Editing a nanobody against a Flavobacterium soyae OmpA family protein

The target was an OmpA family protein from Flavobacterium soyae, possibly a single domain of it: MTDIIKYLKNVKNTSVLVAGHSDNVGNRDLNIALAQKRADFSKNYLIKNGIEASRIVTESKGPDEPIGDNMTSEGKASNRRTVITIK

The starting binder was this nanobody: QVQLVETGGGLVQAGGSLRLSCAASGNISSIYYLGWYRQAPGKQRELVAAIIDYGPYVYADSVQGRFTISRDNAKNAVYLQMNSLTPEDTAVYFCNAVRESGRSRGGYYDYWGQGTQVTVSS

Computed backbone of the complex, before any changes:
């Protein structure tokens, strides 16, 4: 099975890191908080689908790890993201 | 039906880079999960990277920071950019797509490519 929820249930001993990211628009402290909320949303989704909360760690990277050009609207949209790492 | 064809594999020296491509054909409108898996000889197939249509990018820890999955909707293609390759990355890489089957049951269709060999020499 290739669904990420089913994959995580099959590899039971893994930890899951959920990192939230933002663009660089506005106040930094607000962006850190928004990125944390983004990560928390994904964590809650995993829990609702049966992944144990003890396997899941969230963090906020705020605007500090851009993958797109923050000078363009397309780059900013790319930076507003969630990245899940299966340990 | 959806058909997936991987290209871009080959032999590369450690520290090098490769870009894998997965061309999708057929009716791809409702694909919500696109992923790359790999299987080395004698090992189980493992998830490498995935894009979930709802937003998350997913990576195995062993490739985080070195590999990047992306999608080009205009070309109906999925890519895996692989940088800083090591011999441990040697495997057959498979493209995977999951499509919703419809409303009434929430079923899913799984599509797999034939795989492309990546070999990283020390």
């Amino acid at each position: 099975m290739t669904d990420i929820i089913k994959y995580l249930k099959n590899v039971k001993n893994t930890s899951v890191l959920v990192a939230g990211h933002s663009d660089n628009v506005g106040n930094r402290d607000l962006n850190i908080a928004l990125a944390q909320k983004r990560a928390d949303f994904s964590k809650n989704y995993l829990i609702k689908n049966g992944i144990e909360a003890s396997r899941i760690v969230t963090e906020s990277k705020g605007p500090d790890e851009p993958i797109g050009d923050n000078m363009t609207s397309e780059g900013k949209a790319s930076n507003r993201r969630t990245v899940i790492t299966i340990k | 039906q959806v058909q997936l064809v991987e290209t871009g594999g080959g032999l590369v020296q450690a520290g090098g880079s490769l870009r894998l491509s997965c061309a999708a054909s057929g009716n791809i409108s409702s694909i919500y999960y696109l992923g790359w898996y790999r299987q080395a000889p004698g090992k189980q197939r493992e998830l490498v990277a995935a894009i979930i249509d709802y937003g998350p990018y997913v990576y195995a820890d062993s490739v985080q920071g070195r590999f990047t999955i992306s999608r080009d909707n205009a070309k109906n293609a999925v890519y895996l950019q692989m940088n800083s390759l090591t011999p441990e990355d040697t495997a057959v890489y498979f493209c995977n797509a999951v499509r919703e089957s419809g409303r009434s049951r929430g079923g899913y269709y799984d599509y797999w490519g034939q795989g492309t060999q990546v070999t990283v020499s020390s």

The site combined the target's N-terminal helix with its C-terminal strand. The binder's CDR2 ran along that strand, with Tyr57 and Tyr59 making backbone hydrogen bonds to target Thr82, Ile84 and Ile86. Binder Val58 lay against target Ile4, Ile84 and Ile86, framework Tyr37 and Leu47 met target Tyr7, and binder Asp61 formed a salt bridge with target Lys87. Numbering is sequential along each chain, without an antibody scheme. Every structure and outcome here was computed, and none came from an assay.

The first step combined Y33F and G55A. Binder Tyr33, in CDR1, only grazed target Ile4, and Gly55, in CDR2, had no lasting contact. With both in place, the target was predicted to be engaged far worse than by the starting design, and the complex could not be modelled reliably. The lost hydroxyl or the less flexible turn might have been responsible, but the contacts did not say.

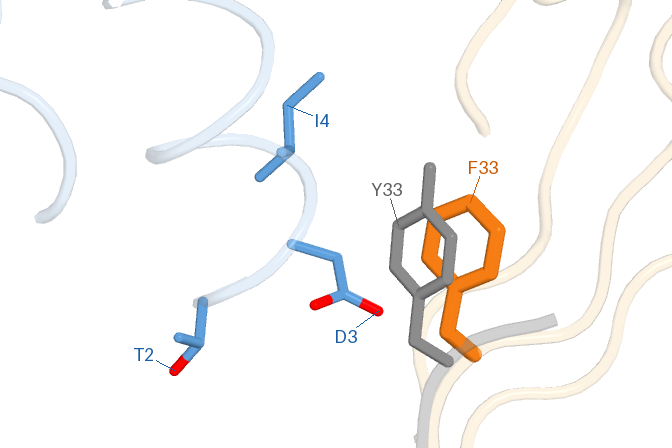
Y33F near target Thr2, Asp3 and Ile4, with the old side chain gray, the new one orange and target residues blue. Dashes in these pictures mark polar contacts in a single prediction; the discussion ignores those that don't recur across predictions.

The second step made P56E and Y57D in CDR2. Binder Pro56 rested on target Ile84, while Tyr57 paired with the target strand. Next to the starting design, this variant was predicted to bind far worse, and it had no dependable pose. Two acids plausibly suited this partly hydrophobic strand poorly, though neither could be blamed alone.

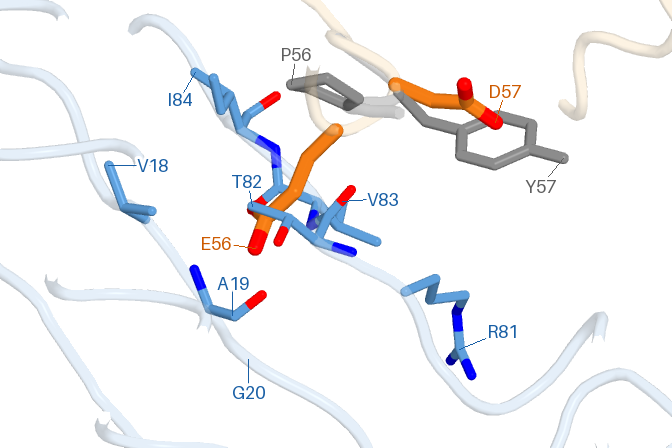
P56E and Y57D laid onto the earlier pose, beside target Arg81 through Ile84.

The third step tried Y57R alone, at the tyrosine whose backbone bonded to target Thr82 and Ile84. The predicted consequence was greatly weakened binding, with no trustworthy placement. Arginine has the same backbone groups, so the side chain evidently mattered, perhaps because it brought positive charge near target Arg81.

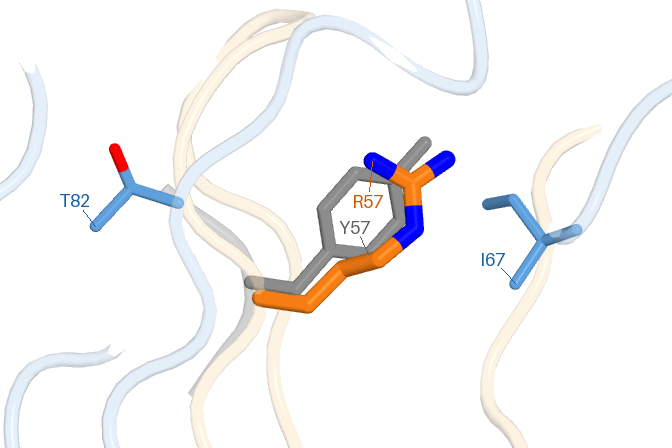
Y57R with target Ile67 and Thr82.

The fourth step was I52L, at a CDR2 residue that leaned on target Ile4. With leucine in place, the modelled engagement was far better, and this became the best design so far. Leu52 reached target Met1 as well as Ile4, although binder Asp110 now came close to the like-charged target Asp3. Leucine branches one carbon farther from the backbone than isoleucine, which may have fitted the hydrophobic start of the helix better.

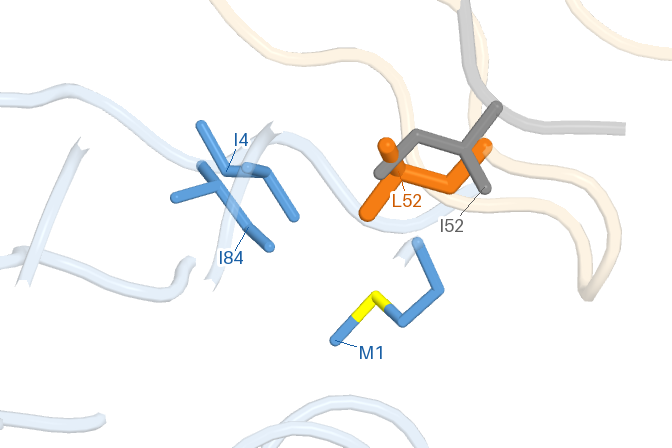
I52L with target Met1, Ile4 and Ile84.

The fifth step was Y57F. In the Leu52 design, binder Tyr57 lay against target Arg81 besides making its backbone bonds. Next to that design, the variant was expected to bind about equally well, and it was not kept. Phe57 preserved the strand pairing without the Arg81 contact, suggesting that the hydroxyl was dispensable.

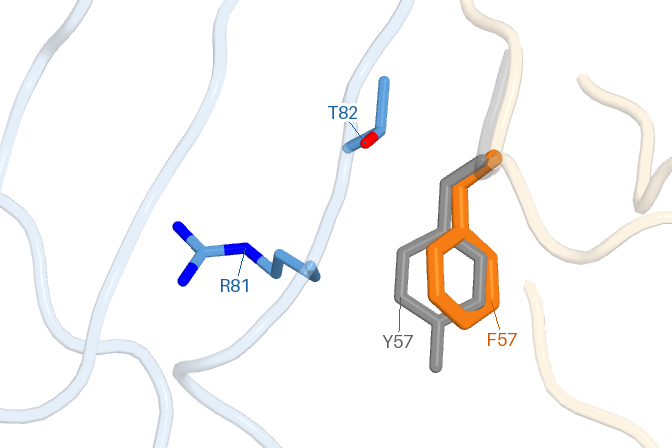
Y57F with target Arg81 and Thr82.

The sixth step was Y54G, at a CDR2 tyrosine that now nestled among target Met1, Phe41, Ser42 and Tyr45. The computed consequence was much weaker binding. Gly54 held no stable contact, and new ones from binder Tyr33 to target Ile4 and binder Pro56 to target Met1 did not compensate. The ring had probably been covering a largely nonpolar patch that glycine left bare.

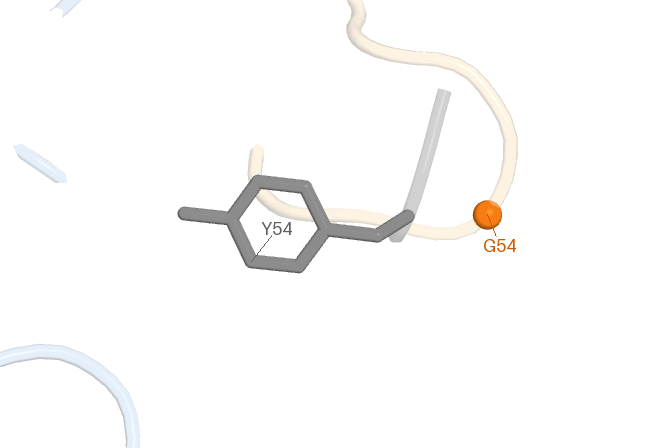
Y54G with the old binder laid onto the new pose, where no target residue is close enough to be drawn.

The seventh step paired L52W with Y54V. Binder Leu52 touched target Met1 and Ile4, and Tyr54 covered the patch around target Phe41. With these in place, predicted engagement was far worse than for the best design so far, and no convincing complex emerged. Tryptophan may have crowded the helix, or valine may have fallen short of the patch.

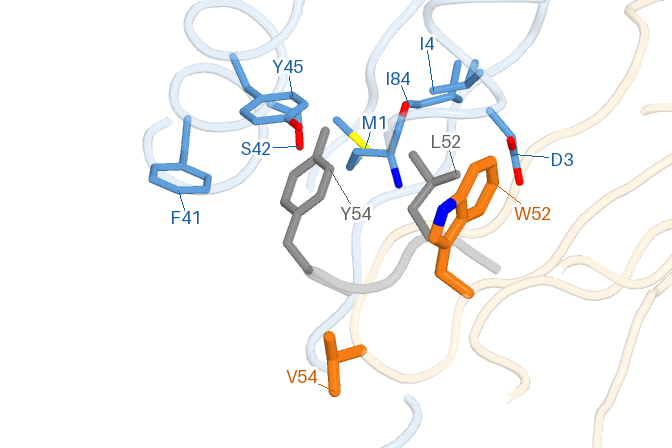
L52W and Y54V with target Met1, Ile4, Phe41, Ser42 and Tyr45.

The eighth step was L52R, replacing the leucine on target Met1 and Ile4. Next to the best design so far, this variant was predicted to bind far worse, and its pose was uncertain. Burying a charge among nonpolar side chains is costly, which was the likely reason.

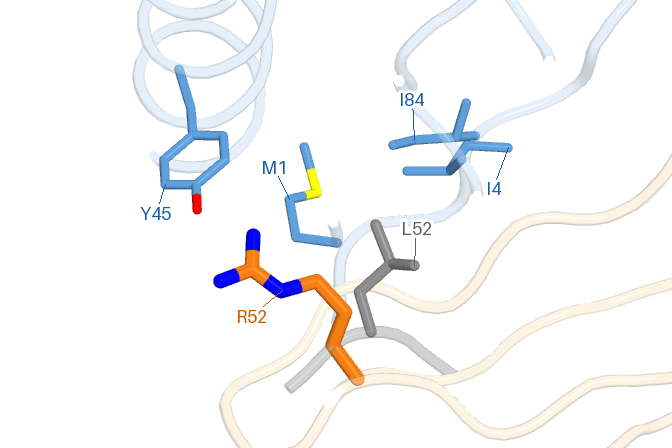
L52R laid onto the earlier pose, with target Met1, Ile4, Tyr45 and Ile84.

The ninth step, Y57I, returned to the tyrosine lying against target Arg81. The modelled consequence was weakened binding. Ile57 kept the backbone bonds but lost the Arg81 contact. Phenylalanine had lost it too at no apparent cost, so the difference more likely lay in a flat ring fitting here better than a branched chain.

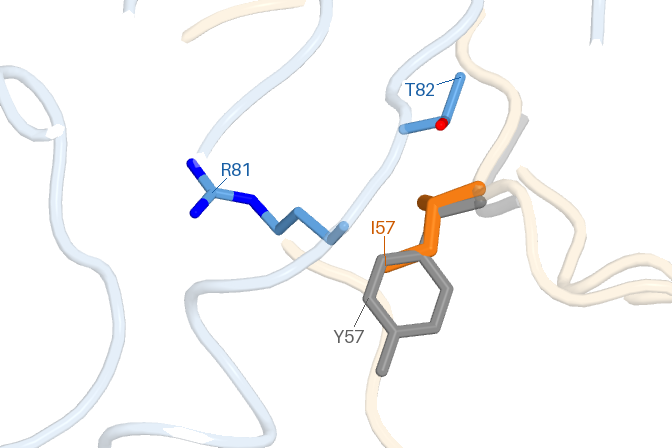
Y57I with target Arg81 and Thr82.

The tenth step moved to CDR3 with Y108N, where the tyrosine rested on target Thr2. With asparagine in place, the target was predicted to be engaged better, and the edit joined Leu52 in the best design so far. Asn108 only brushed Thr2, so the contacts did not explain the gain.

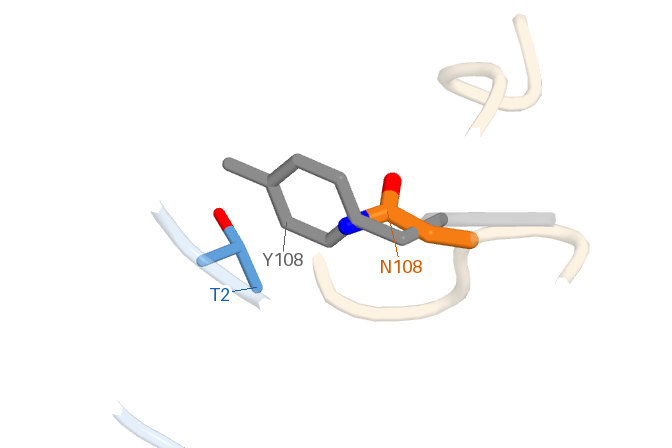
Y108N with target Thr2.

The eleventh step was Y54M, again at the ring touching target Met1, Phe41, Ser42 and Tyr45. Next to the best design so far, the variant was computed to bind far worse. Met54 found no settled contact, while binder Tyr57 picked up target Ile67 and Val83. Hydrophobicity alone seemed insufficient, and the patch probably preferred a broad, rigid ring.

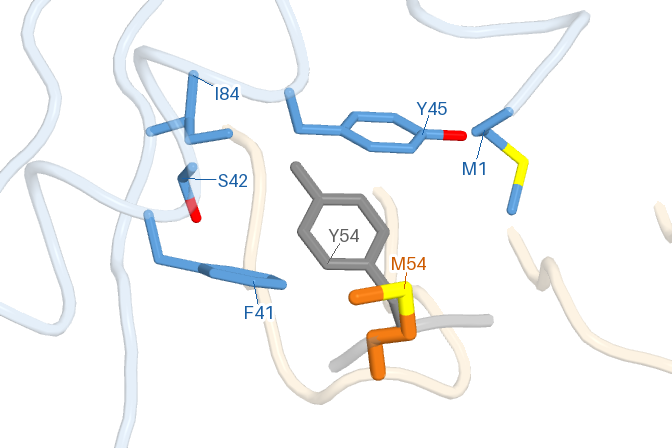
Y54M with target Met1, Phe41, Ser42 and Tyr45.

The twelfth step, L52I, restored the original residue where leucine was now touching target Ile4. The predicted consequence was greatly weakened binding. Ile52 still met Ile4, but binder Tyr54 came away from target Phe41, Ser42 and Tyr45. This suggested that leucine had helped partly by positioning the loop for its neighbour.

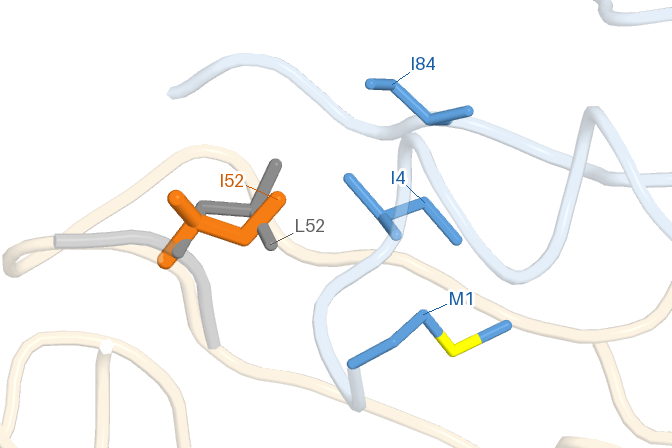
L52I with target Met1, Ile4 and Ile84.

The thirteenth step combined Y57W and Y59W. Both binder tyrosines paired with the target strand, their side chains lying on target Arg81 and Val83 respectively. With two tryptophans in place, predicted engagement was far worse, and the binder could not be placed with confidence. The larger rings may have obstructed the pairing, though either one could have done it.

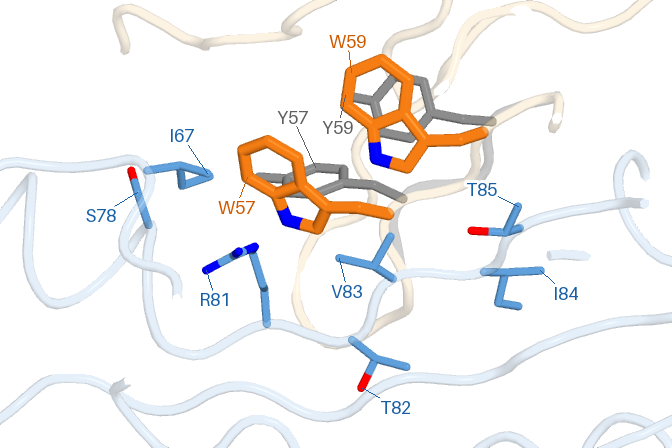
Y57W and Y59W along target Arg81 through Thr85.

The fourteenth step was P56Q, at the proline sitting on target Thr82 and Ile84. Next to the best design so far, the variant was expected to bind worse. Gln56 only skimmed target Met1 and Thr82. Binder Gly55 gained a backbone bond to Thr82, but Tyr54 left target Phe41, Ser42 and Tyr45. A long polar chain was probably a poor cover for Ile84.

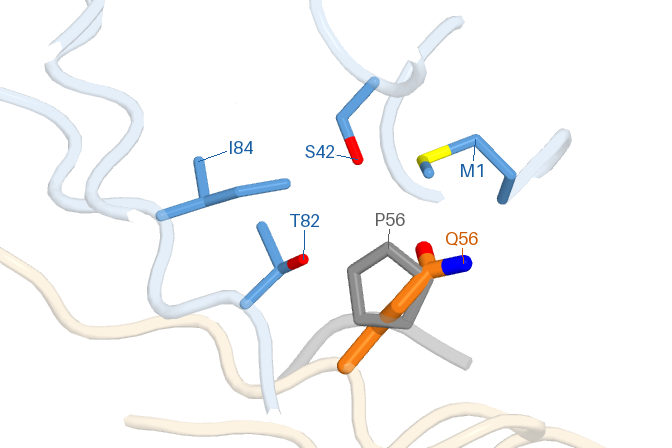
P56Q with target Met1, Ser42, Thr82 and Ile84.

The fifteenth step joined Y33E with Y57F. Binder Tyr33 by now lay against target Asp3 and Ile4, and Tyr57 against target Arg81. The predicted consequence was strengthened binding, and both edits were carried forward. Glu33 touched Ile4 and hydrogen bonded to its backbone, while Phe57 kept the strand pairing and the Arg81 contact. A carboxylate can cap the free backbone NH groups at the start of a helix. That, and the earlier neutrality of Y57F, pointed toward Glu33, though it was never tried alone.

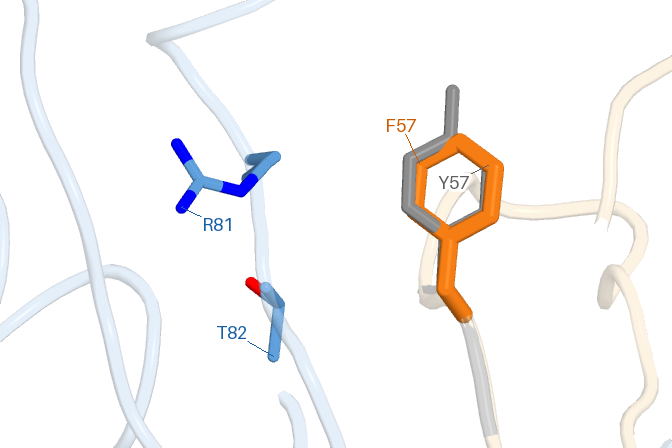
Y57F with target Arg81 and Thr82.

The sixteenth step combined P56V and N108Y. Binder Pro56 rested on target Thr82 and Ile84, and Asn108 scarcely reached target Asp3. With both in place, the modelled engagement was better than for the best design so far, and both were kept. Val56 sat on Ile84, and Tyr108 on target Met1. Binder Gly55 bonded to the Thr82 backbone, Ala50 met target Ile4, and Asp110 touched Asp3. Meanwhile binder Glu33 and Leu52 lost their packing on Ile4, and Tyr54 lost target Phe41. Valine favors strands and, unlike proline, has a backbone NH, so it may have helped extend the pairing, but the two edits could not be separated.

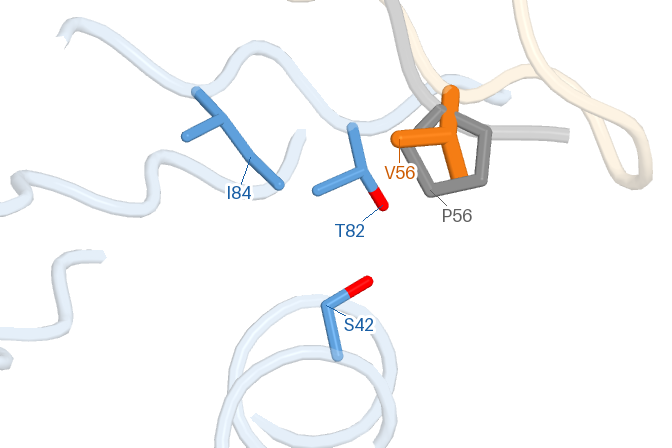
P56V with target Ser42, Thr82 and Ile84.

That was the best design overall, confidently modelled and predicted to bind far better than the start. It carried Y33E, I52L, P56V and Y57F, with position 108 back at tyrosine: QVQLVETGGGLVQAGGSLRLSCAASGNISSIYELGWYRQAPGKQRELVAAILDYGVFVYADSVQGRFTISRDNAKNAVYLQMNSLTPEDTAVYFCNAVRESGRSRGGYYDYWGQGTQVTVSS

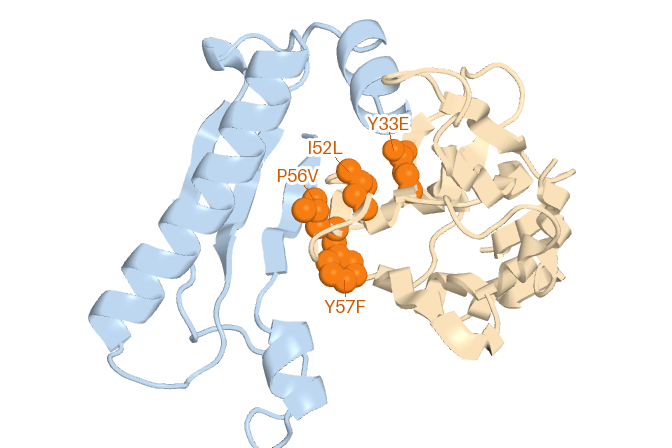
The final complex, with the target pale blue, the binder pale orange and side chains that differ from the start as orange spheres.

For this target, the predictions favored a binder strand paired with target Thr82, Ile84 and Ile86 through the backbones of positions 55, 57 and 59. They favored a compact nonpolar residue at binder position 56 and tyrosine or phenylalanine at 57. Binder Val58, Leu47 and Tyr37 covered the hydrophobic surface of target Ile4, Tyr7, Ile84 and Ile86, and Asp61 met target Lys87, although these were never varied. At the start of the target helix, the best model used binder Glu33 as a backbone cap, despite the nearby target Asp3. Leucine at binder position 52 and tyrosine at 54 were strongly preferred when tested, even though neither held a steady contact in the final model, and position 108 showed no consistent preference.

The predictions went against arginine at binder positions 52 and 57, isoleucine at either, glutamine at 56, and glycine or methionine at 54. They also disfavored paired acids or paired tryptophans along the binder's strand.